Single and combined changes to a minibinder against a bacterial thioesterase superfamily protein

The target was a bacterial thioesterase superfamily protein with the sequence: MSAIKDFINEHDRFARMSGIELVEVNQGSALARMTIQEMHLNGLDMVHGGALFTLADLAFAAASNSRGQAAVGINASISYIRPAKAGTVLSAQASEIFSHRTLSGYSVEVKNDQDKLVATFQGTAFKKDFPLVPGA

The starting minibinder had the sequence: SLRLDKLMFDDKAIKFLIKKGFSEDQAILIVANFLMQYGGSPDADDFSQYLMDNLGFGDDVFDEVYDFFLDPKYDQ

Structure prediction before any mutation:
Amino acid sequence: MSAIKDFINEHDRFARMSGIELVEVNQGSALARMTIQEMHLNGLDMVHGGALFTLADLAFAAASNSRGQAAVGINASISYIRPAKAGTVLSAQASEIFSHRTLSGYSVEVKNDQDKLVATFQGTAFKKDFPLVPGA
Amino acid sequence: SLRLDKLMFDDKAIKFLIKKGFSEDQAILIVANFLMQYGGSPDADDFSQYLMDNLGFGDDVFDEVYDFFLDPKYDQ
Repeated sequence: MSAIKDFINEHDRFARMSGIELVEVNQGSALARMTIQEMHLNGLDMVHGGALFTLADLAFAAASNSRGQAAVGINASISYIRPAKAGTVLSAQASEIFSHRTLSGYSVEVKNDQDKLVATFQGTAFKKDFPLVPGA
Repeated sequence: SLRLDKLMFDDKAIKFLIKKGFSEDQAILIVANFLMQYGGSPDADDFSQYLMDNLGFGDDVFDEVYDFFLDPKYDQ
């Protein structure tokens, strides 16, 4: 059980309020999940782009902090590929593109429960000089 | 040491751009965009080519970057 996964699930209030949970965090990777509910829908009754961004951003945050050093996102871009409706379970899988002394980069694929791509996300993170989990 | 040099690549690239007159914020974002494009294993020549292609540097930048990356005072 990852201490980093538990810390982020406990302390990320926006992700928790949005119904998003980290399922797995490994060195350089992370998996987050969200079941689409009424609160996530846009005016066309499809998942809101902001909900997709928040889901991908949590997976990105977990992966970028997965080695223990605190890191904050400094840019991100998302492409919306396919709609999804209420009841659909979405999974966001983050994977490391690069990790240097100060900067790291991650890609995230958001897929529905039929394994079809719903969104893609890329982000870079800036590494801080302290651990994510205090006293760790 | 070769692995340590690769881990510090971003710091050297950022310092190079600051020396050329970019602000720290500009240098960080330029290097972040470069690294995203090259997928995590670029070398000094890749960085020099990026500077030529995207930021208007001349081809003398290859020697300047190479010399900068070899200068031990920037290994901090």

All structures, and all judgments of whether a change strengthened, weakened or maintained binding, were computed rather than measured.

Round 1 introduced Leu55Glu into the binder's third helix, where the leucine had no stable contact with the target. The change was predicted to be beneficial, and the variant became the parent sequence, the best design so far and the basis for further changes. Glu55 also made no stable contact, so the interface did not explain the gain.

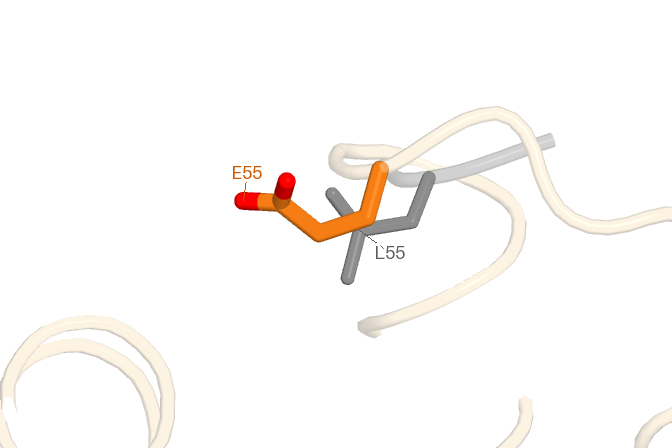
Leu55Glu, with no target residue near enough to draw; close-ups show the old side chain in gray, the new one in orange and target residues in blue. Only one of the repeated predictions is pictured each time, with dashes for its possible hydrogen bonds; the text counts only contacts that most of the models share.

Round 2 combined Asp10Glu in the binder's first helix with Ile28Val, Leu29Ser and Asn33Gln in its second. Asp10 had rested against the target's His100 and Thr102 and hydrogen-bonded to the backbone of Thr102 and Leu103. Ile28 had contacted target Phe126, Leu29 had contacted Ile74, and Asn33 had hydrogen-bonded to Asn75. The set was predicted to be highly damaging and was discarded. No reliable bound structure emerged, and no one change could be singled out.

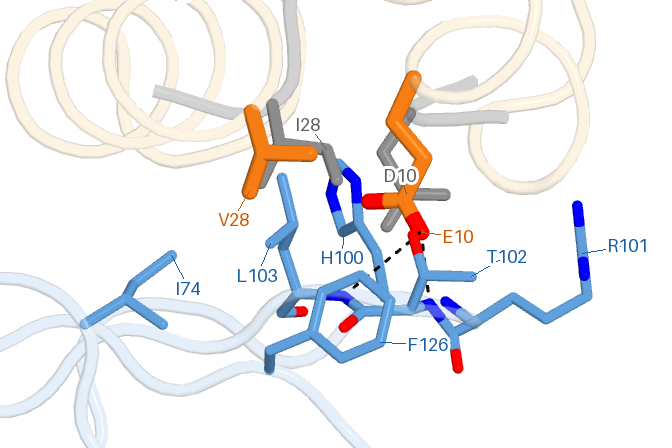
Asp10Glu and Ile28Val, with target Ile74, His100, Arg101, Thr102, Leu103 and Phe126.

In round 3, Asp11Tyr replaced a first-helix residue that lay against target Arg101, formed a salt bridge with it and hydrogen-bonded to Thr102. Predicted to be deleterious, the change was not retained. Tyr11 still lay against Arg101 but made neither polar interaction. Binder Ile14 gained a contact with Thr102, while binder Leu35 lost its contact with Leu103. In this parent sequence, the losses apparently outweighed the gain.

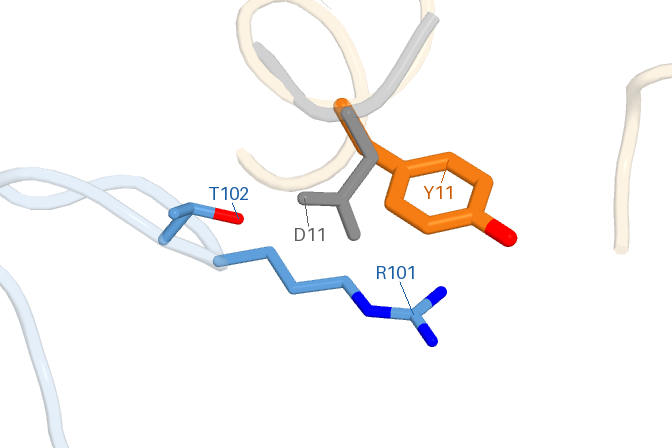
Asp11Tyr, with target Arg101 and Thr102.

Round 4 tested Leu7Gln in the loop before the binder's first helix, where Leu7 shared a backbone-to-backbone hydrogen bond with target Arg101. The predicted effect was neutral, and the parent sequence was kept. Gln7 made the same bond, as might be expected of an interaction that did not involve the side chain.

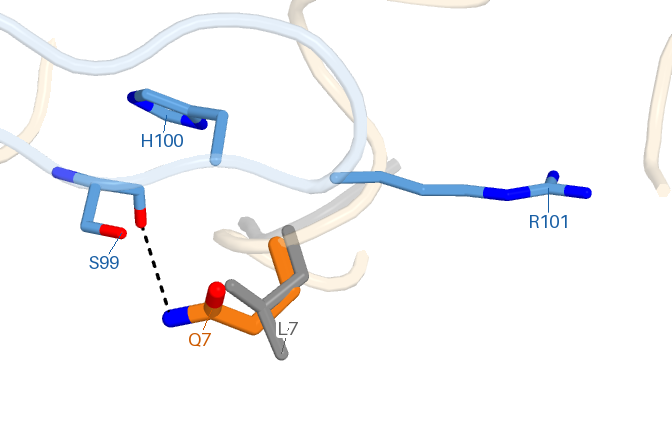
Leu7Gln, with target Ser99, His100 and Arg101.

Round 5 made the neighboring change, Lys6Asn. The lysine's backbone had hydrogen-bonded to target His100. This change was predicted to be tolerated, with no advantage, and was not adopted. Asn6 preserved the backbone bond, suggesting that the lysine's length and charge contributed little.

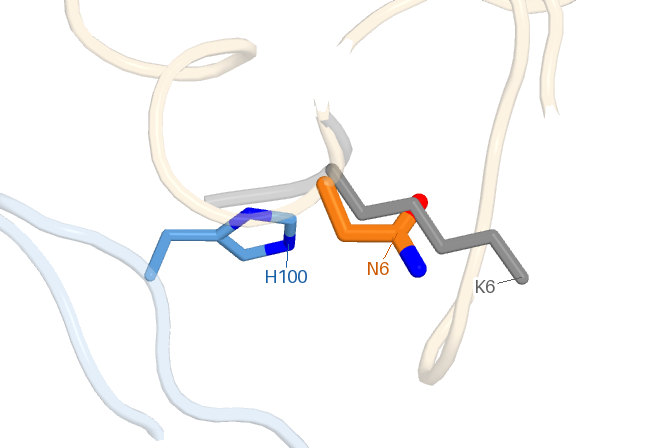
Lys6Asn, with target His100.

Round 6 examined Asp10Glu alone, altering the binder residue that bonded to the backbone of target Thr102 and Leu103. The prediction was strongly deleterious, and Asp10 stayed. The variant could not be placed on the target with confidence. Glutamate keeps the charge but is one methylene longer, so the position probably depended on the carboxylate's exact reach. This change alone could have accounted for round 2, although its companions were not thereby shown to be harmless.

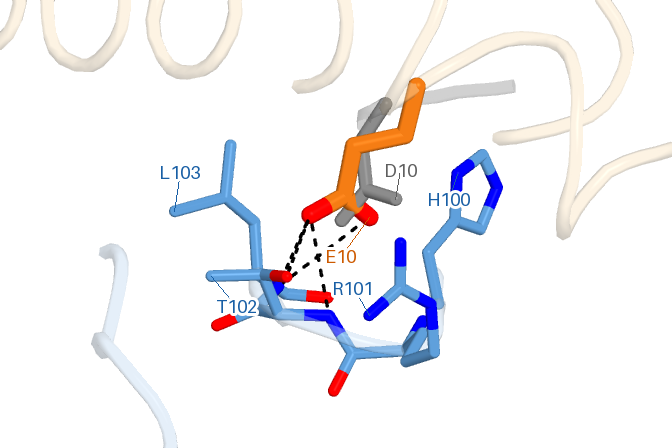
Asp10Glu, with target His100, Arg101, Thr102 and Leu103.

In round 7, Ala32Arg altered a second-helix residue that sat against Thr124 in a target strand. It was predicted to be severely damaging and was rejected. No dependable binding mode was found, most likely because a long, charged side chain could not fit where a methyl group had met the strand.

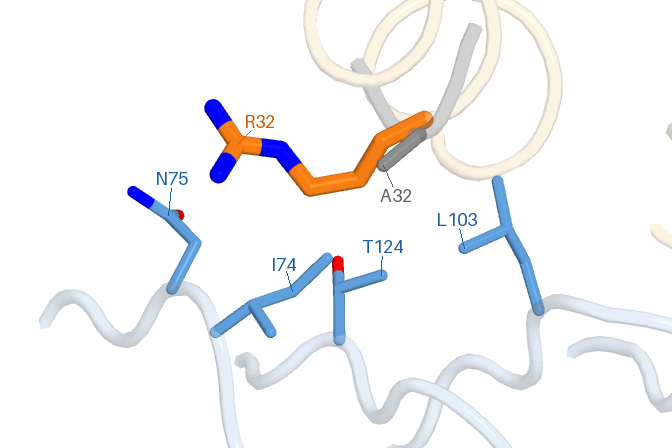
Ala32Arg, with target Ile74, Asn75, Leu103 and Thr124.

Round 8 introduced Leu35Trp one helical turn further on, where the leucine nestled against target Phe98, His100 and Leu103. A strongly deleterious effect was predicted, and the leucine was retained. The modelled complex was too uncertain to assign contacts. Tryptophan is also hydrophobic, but its rigid double ring was probably too large for this space.

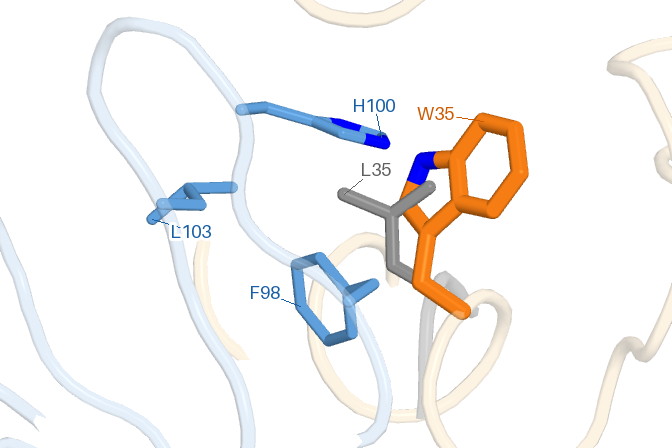
Leu35Trp, with target Phe98, His100 and Leu103.

Round 9 combined Lys6Asn and Leu7Gln with Pro42Asn, in a loop, and Phe62Tyr, in the fourth helix. Binder Lys6 and Leu7 had bonded through their backbones to target His100 and Arg101, respectively, while Pro42 and Phe62 had no lasting target contact. Together the changes were predicted to be advantageous, and all four entered the parent sequence. Asn6 now lay against His100 and hydrogen-bonded to it, Gln7 only grazed Arg101, and Asn42 and Tyr62 stayed clear of the interface. The backbone of binder Gly40 gained a hydrogen bond to His100, while binder Met36 lost contact with Phe98. Closer engagement of His100 may have helped, but no single change could be credited, and the first two had each been neutral alone.

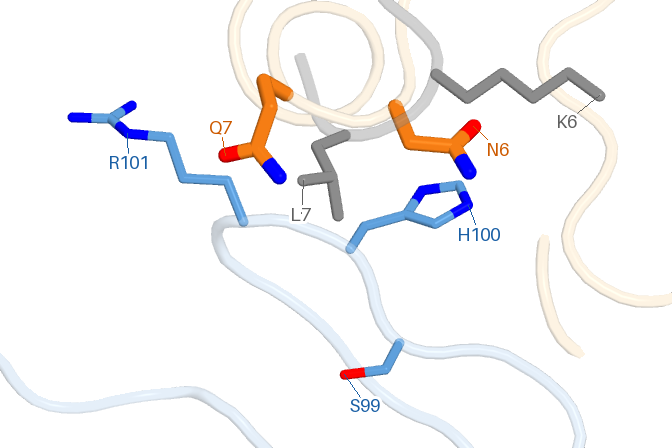
Leu7Gln and Lys6Asn, with target Ser99, His100 and Arg101.

Round 10 applied Asp10Glu to this parent sequence, in which Asp10 hydrogen-bonded to target His100 and to the backbone of Thr102 and Leu103, and lay against all three. The change was predicted to be damaging and was dropped. Glu10 kept its interactions with Thr102 and Leu103 but lost those with His100, and binder Asp11 lost its hydrogen bond to Thr102. The longer side chain seemed to reach the target backbone at the expense of nearby contacts.

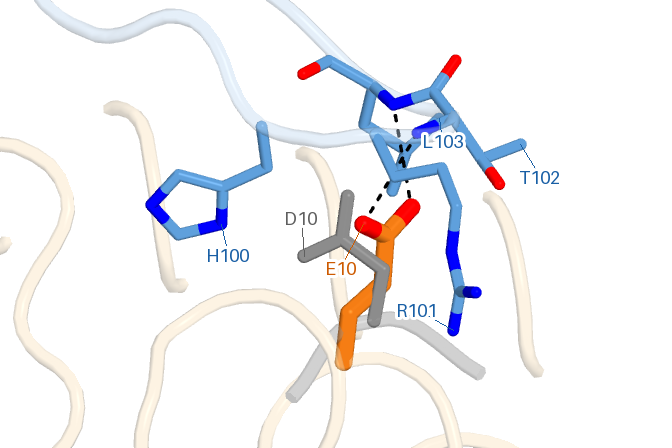
Asp10Glu, with target His100, Arg101, Thr102 and Leu103.

In round 11, Leu29Tyr replaced the binder leucine that contacted target Ile74. It was predicted to be neutral, leaving the parent sequence unchanged. Tyr29 maintained the contact and added a hydrogen bond to the backbone of Ile74. The site evidently had room for a ring, but the bond brought no clear benefit, perhaps because it merely replaced one to water.

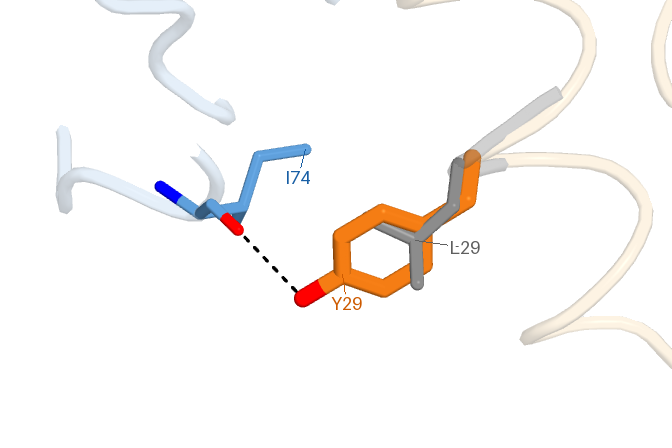
Leu29Tyr, with target Ile74.

Round 12 returned to Asp11Tyr, with binder Asp11 still forming a salt bridge to target Arg101 and a hydrogen bond to Thr102. This time the change was predicted to be beneficial, and it was carried forward. As in round 3, Tyr11 lay against Arg101 and binder Ile14 met Thr102. Now, however, binder Leu35 kept its contact with Leu103, and binder Asn6 and Asp10 each gained a hydrogen bond to the Arg101 backbone. The changes from round 9 may have let the binder settle against this target loop well enough to repay the lost salt bridge.

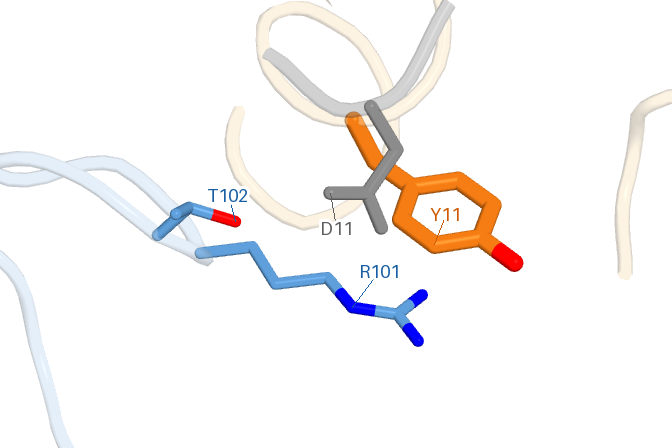
Asp11Tyr, with target Arg101 and Thr102.

Round 13 combined Gln7Trp, Ile14Glu, Leu29Ile and Val31Glu. The original binder residues had contacted target Arg101, Thr102, Ile74 and Leu103, respectively. This combination was predicted to be highly deleterious and was set aside. It yielded no trustworthy complex. Placing carboxylates at two nonpolar contacts was a plausible cause, although the four effects could not be separated.

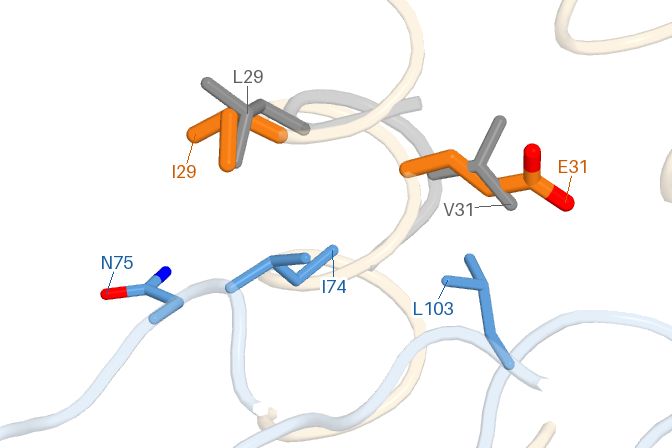
Leu29Ile and Val31Glu, with target Ile74, Asn75 and Leu103.

Round 14 comprised Asn6Ile, Tyr11Phe, Ile28Glu and Leu35Met. Binder Asn6 had contacted target His100 and hydrogen-bonded to the backbone of Ser99 and Arg101. Tyr11 had lain against Arg101, Ile28 against Phe126, and Leu35 against Phe98, His100 and Leu103. The prediction was severely damaging, and none was kept. The variant's position on the target was unresolved. A charge facing Phe126 or the loss of the Asn6 amide might have contributed, but neither was tested alone.

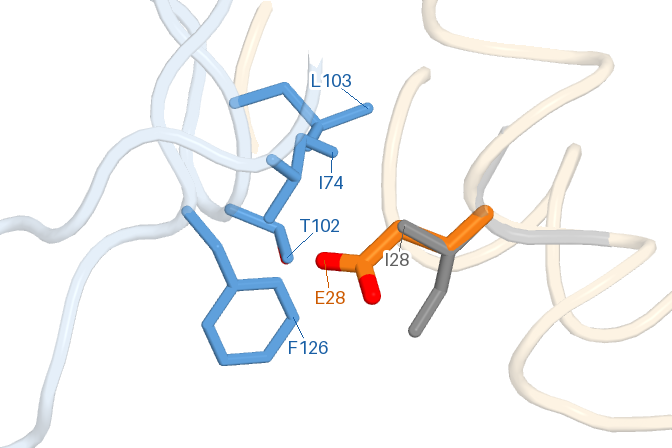
Ile28Glu, with the variant laid onto the earlier design's pose, beside target Ile74, Thr102, Leu103 and Phe126.

In round 15, Leu35Tyr altered the binder's contact with target Phe98, His100 and Leu103. The change was predicted to be strongly deleterious, so Leu35 remained. As with tryptophan, no credible bound arrangement was obtained, suggesting that the site suited a compact aliphatic side chain far better than a bulky ring.

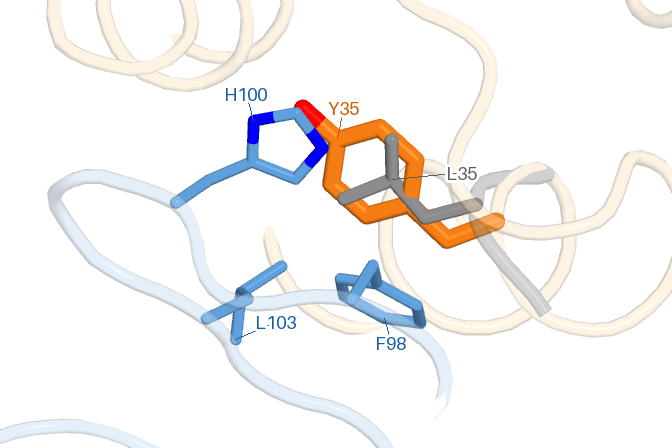
Leu35Tyr, with target Phe98, His100 and Leu103.

Round 16 tested Asn33His in the binder's second helix, where the asparagine hydrogen-bonded to target Asn75. Predicted to be highly damaging, it was also discarded. His33 only brushed Asn75, and the bond was lost. Two amides can pair as donor and acceptor, and the imidazole ring presumably could not reproduce that geometry.

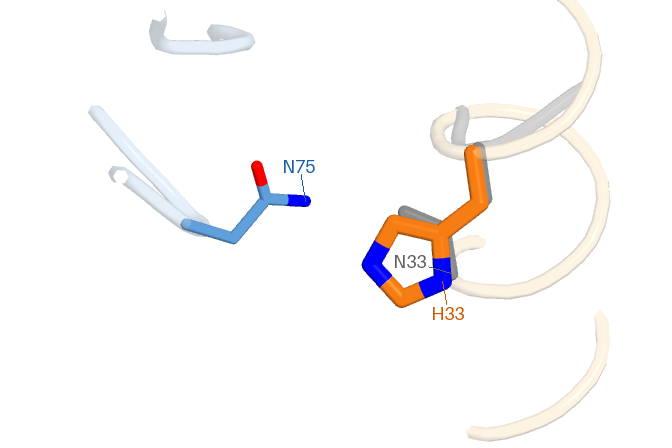
Asn33His, with target Asn75.

Round 17 combined Phe9Asn, Asp10Tyr, Ile28Tyr and Ser41His. Binder Phe9 had rested on target His100, Ser41 had grazed it, and Ile28 had contacted Phe126. Asp10 had lain along His100 to Thr102 and bonded to the backbone of Arg101, Thr102 and Leu103. A strongly deleterious outcome was predicted, and the parent sequence stood. No reliable complex was modelled. Removing the Asp10 carboxylate was a likely contributor, given that position's sensitivity, but its share was unknown.

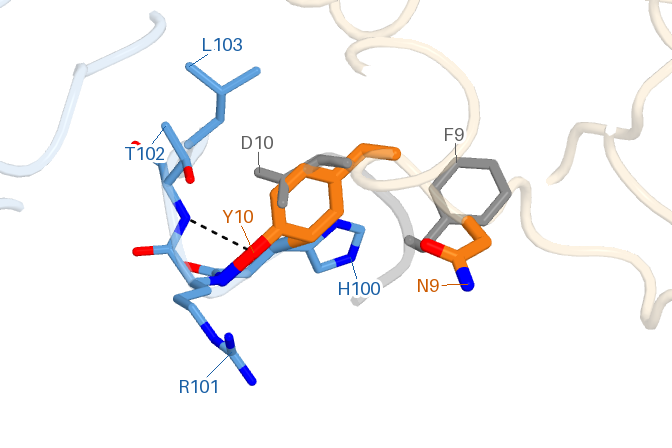
Asp10Tyr and Phe9Asn, with target His100, Arg101, Thr102 and Leu103.

Round 18 introduced Met8Val just before the binder's first helix. Met8 had touched target Arg101 in the starting design but no longer made a stable contact. The change was predicted to be advantageous and joined the parent sequence. Val8 made no stable contact either, leaving the gain unexplained by the interface, although a beta-branched residue might have stiffened the loop.

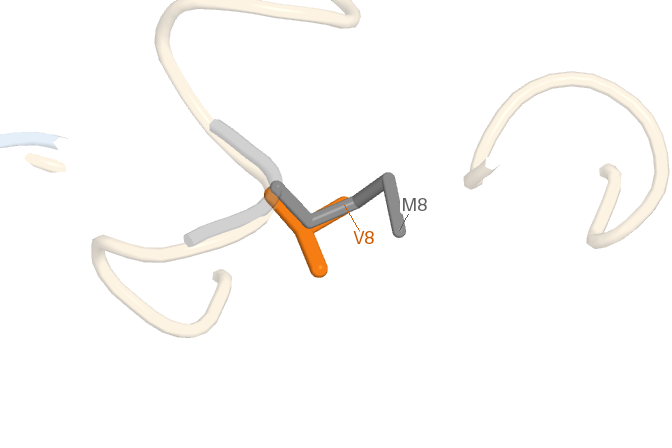
Met8Val, with no target residue near enough to draw.

Round 19 tested Asp10Glu in the updated parent sequence, where Asp10 contacted target His100 and Thr102 and bonded to the backbone of Arg101, Thr102 and Leu103. It was predicted to be severely damaging and was not adopted. Glu10 kept those backbone bonds, added a hydrogen bond to Thr102 and lay along Arg101 to Leu103, but left His100. Binder Asn6 lost its bonds to Ser99 and Arg101, and binder Phe9 lost its contact with His100. The extra length again appeared to displace neighboring parts of the binder.

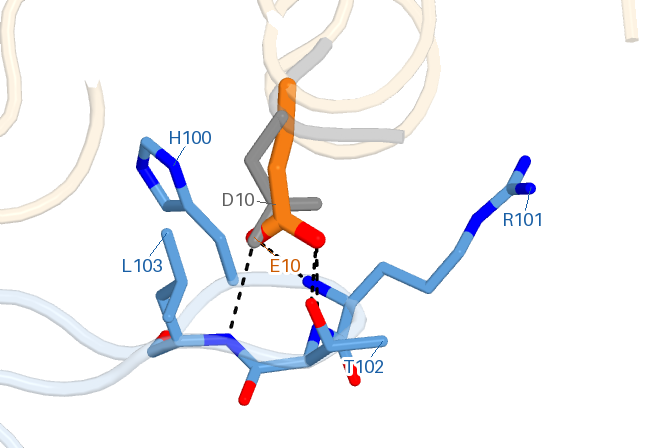
Asp10Glu, with target His100, Arg101, Thr102 and Leu103.

The best design was the variant from round 18, carrying Lys6Asn, Leu7Gln, Met8Val, Asp11Tyr, Pro42Asn, Leu55Glu and Phe62Tyr. It was predicted to bind far better than the starting design, with a confidently modelled interface. Its sequence was: SLRLDNQVFDYKAIKFLIKKGFSEDQAILIVANFLMQYGGSNDADDFSQYLMDNEGFGDDVYDEVYDFFLDPKYDQ

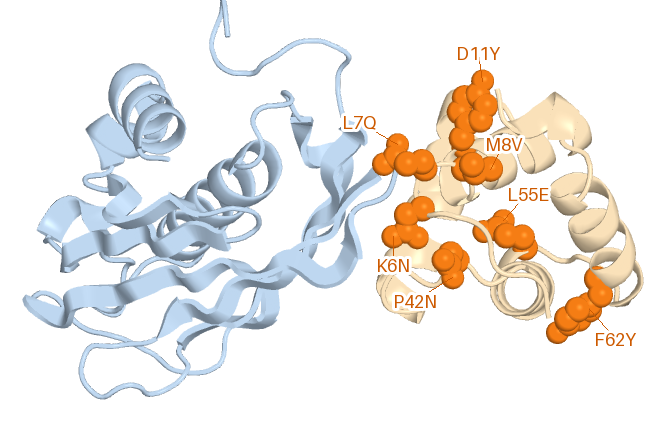
The whole final complex, with the target in pale blue, the binder in pale orange and side chains that differ from the start as orange spheres.

At the target's His100 to Thr102 loop, the predictions favored a short carboxylate at binder position 10, bonded to the backbone of Arg101, Thr102 and Leu103. Around it, binder Asn6 bonded to Ser99 and Arg101, Phe9 covered His100, Ile14 met Thr102, and the backbones of Gly40 and Asp75 bonded to His100 and Arg101, respectively. Tyrosine at binder position 11, lying against Arg101, was preferred to aspartate only after the changes of round 9.

Along the target's strands, the predictions favored the binder's original, largely nonpolar second helix. Position 32 called for a small side chain against target Thr124 and Leu103, position 33 for asparagine opposite Asn75, and position 35 for leucine against Phe98, His100 and Leu103. Binder Ile28 on Phe126, Val31 on Leu103 and Met36 across Ile97, Phe98, Gly105 and Gln122 to Thr124 completed this face, although none was changed alone. Position 29 accepted leucine or tyrosine against Ile74. The predictions argued against glutamate at position 10, arginine at 32, histidine at 33 and large rings at 35 and, less certainly, against acidic residues at the nonpolar contacts.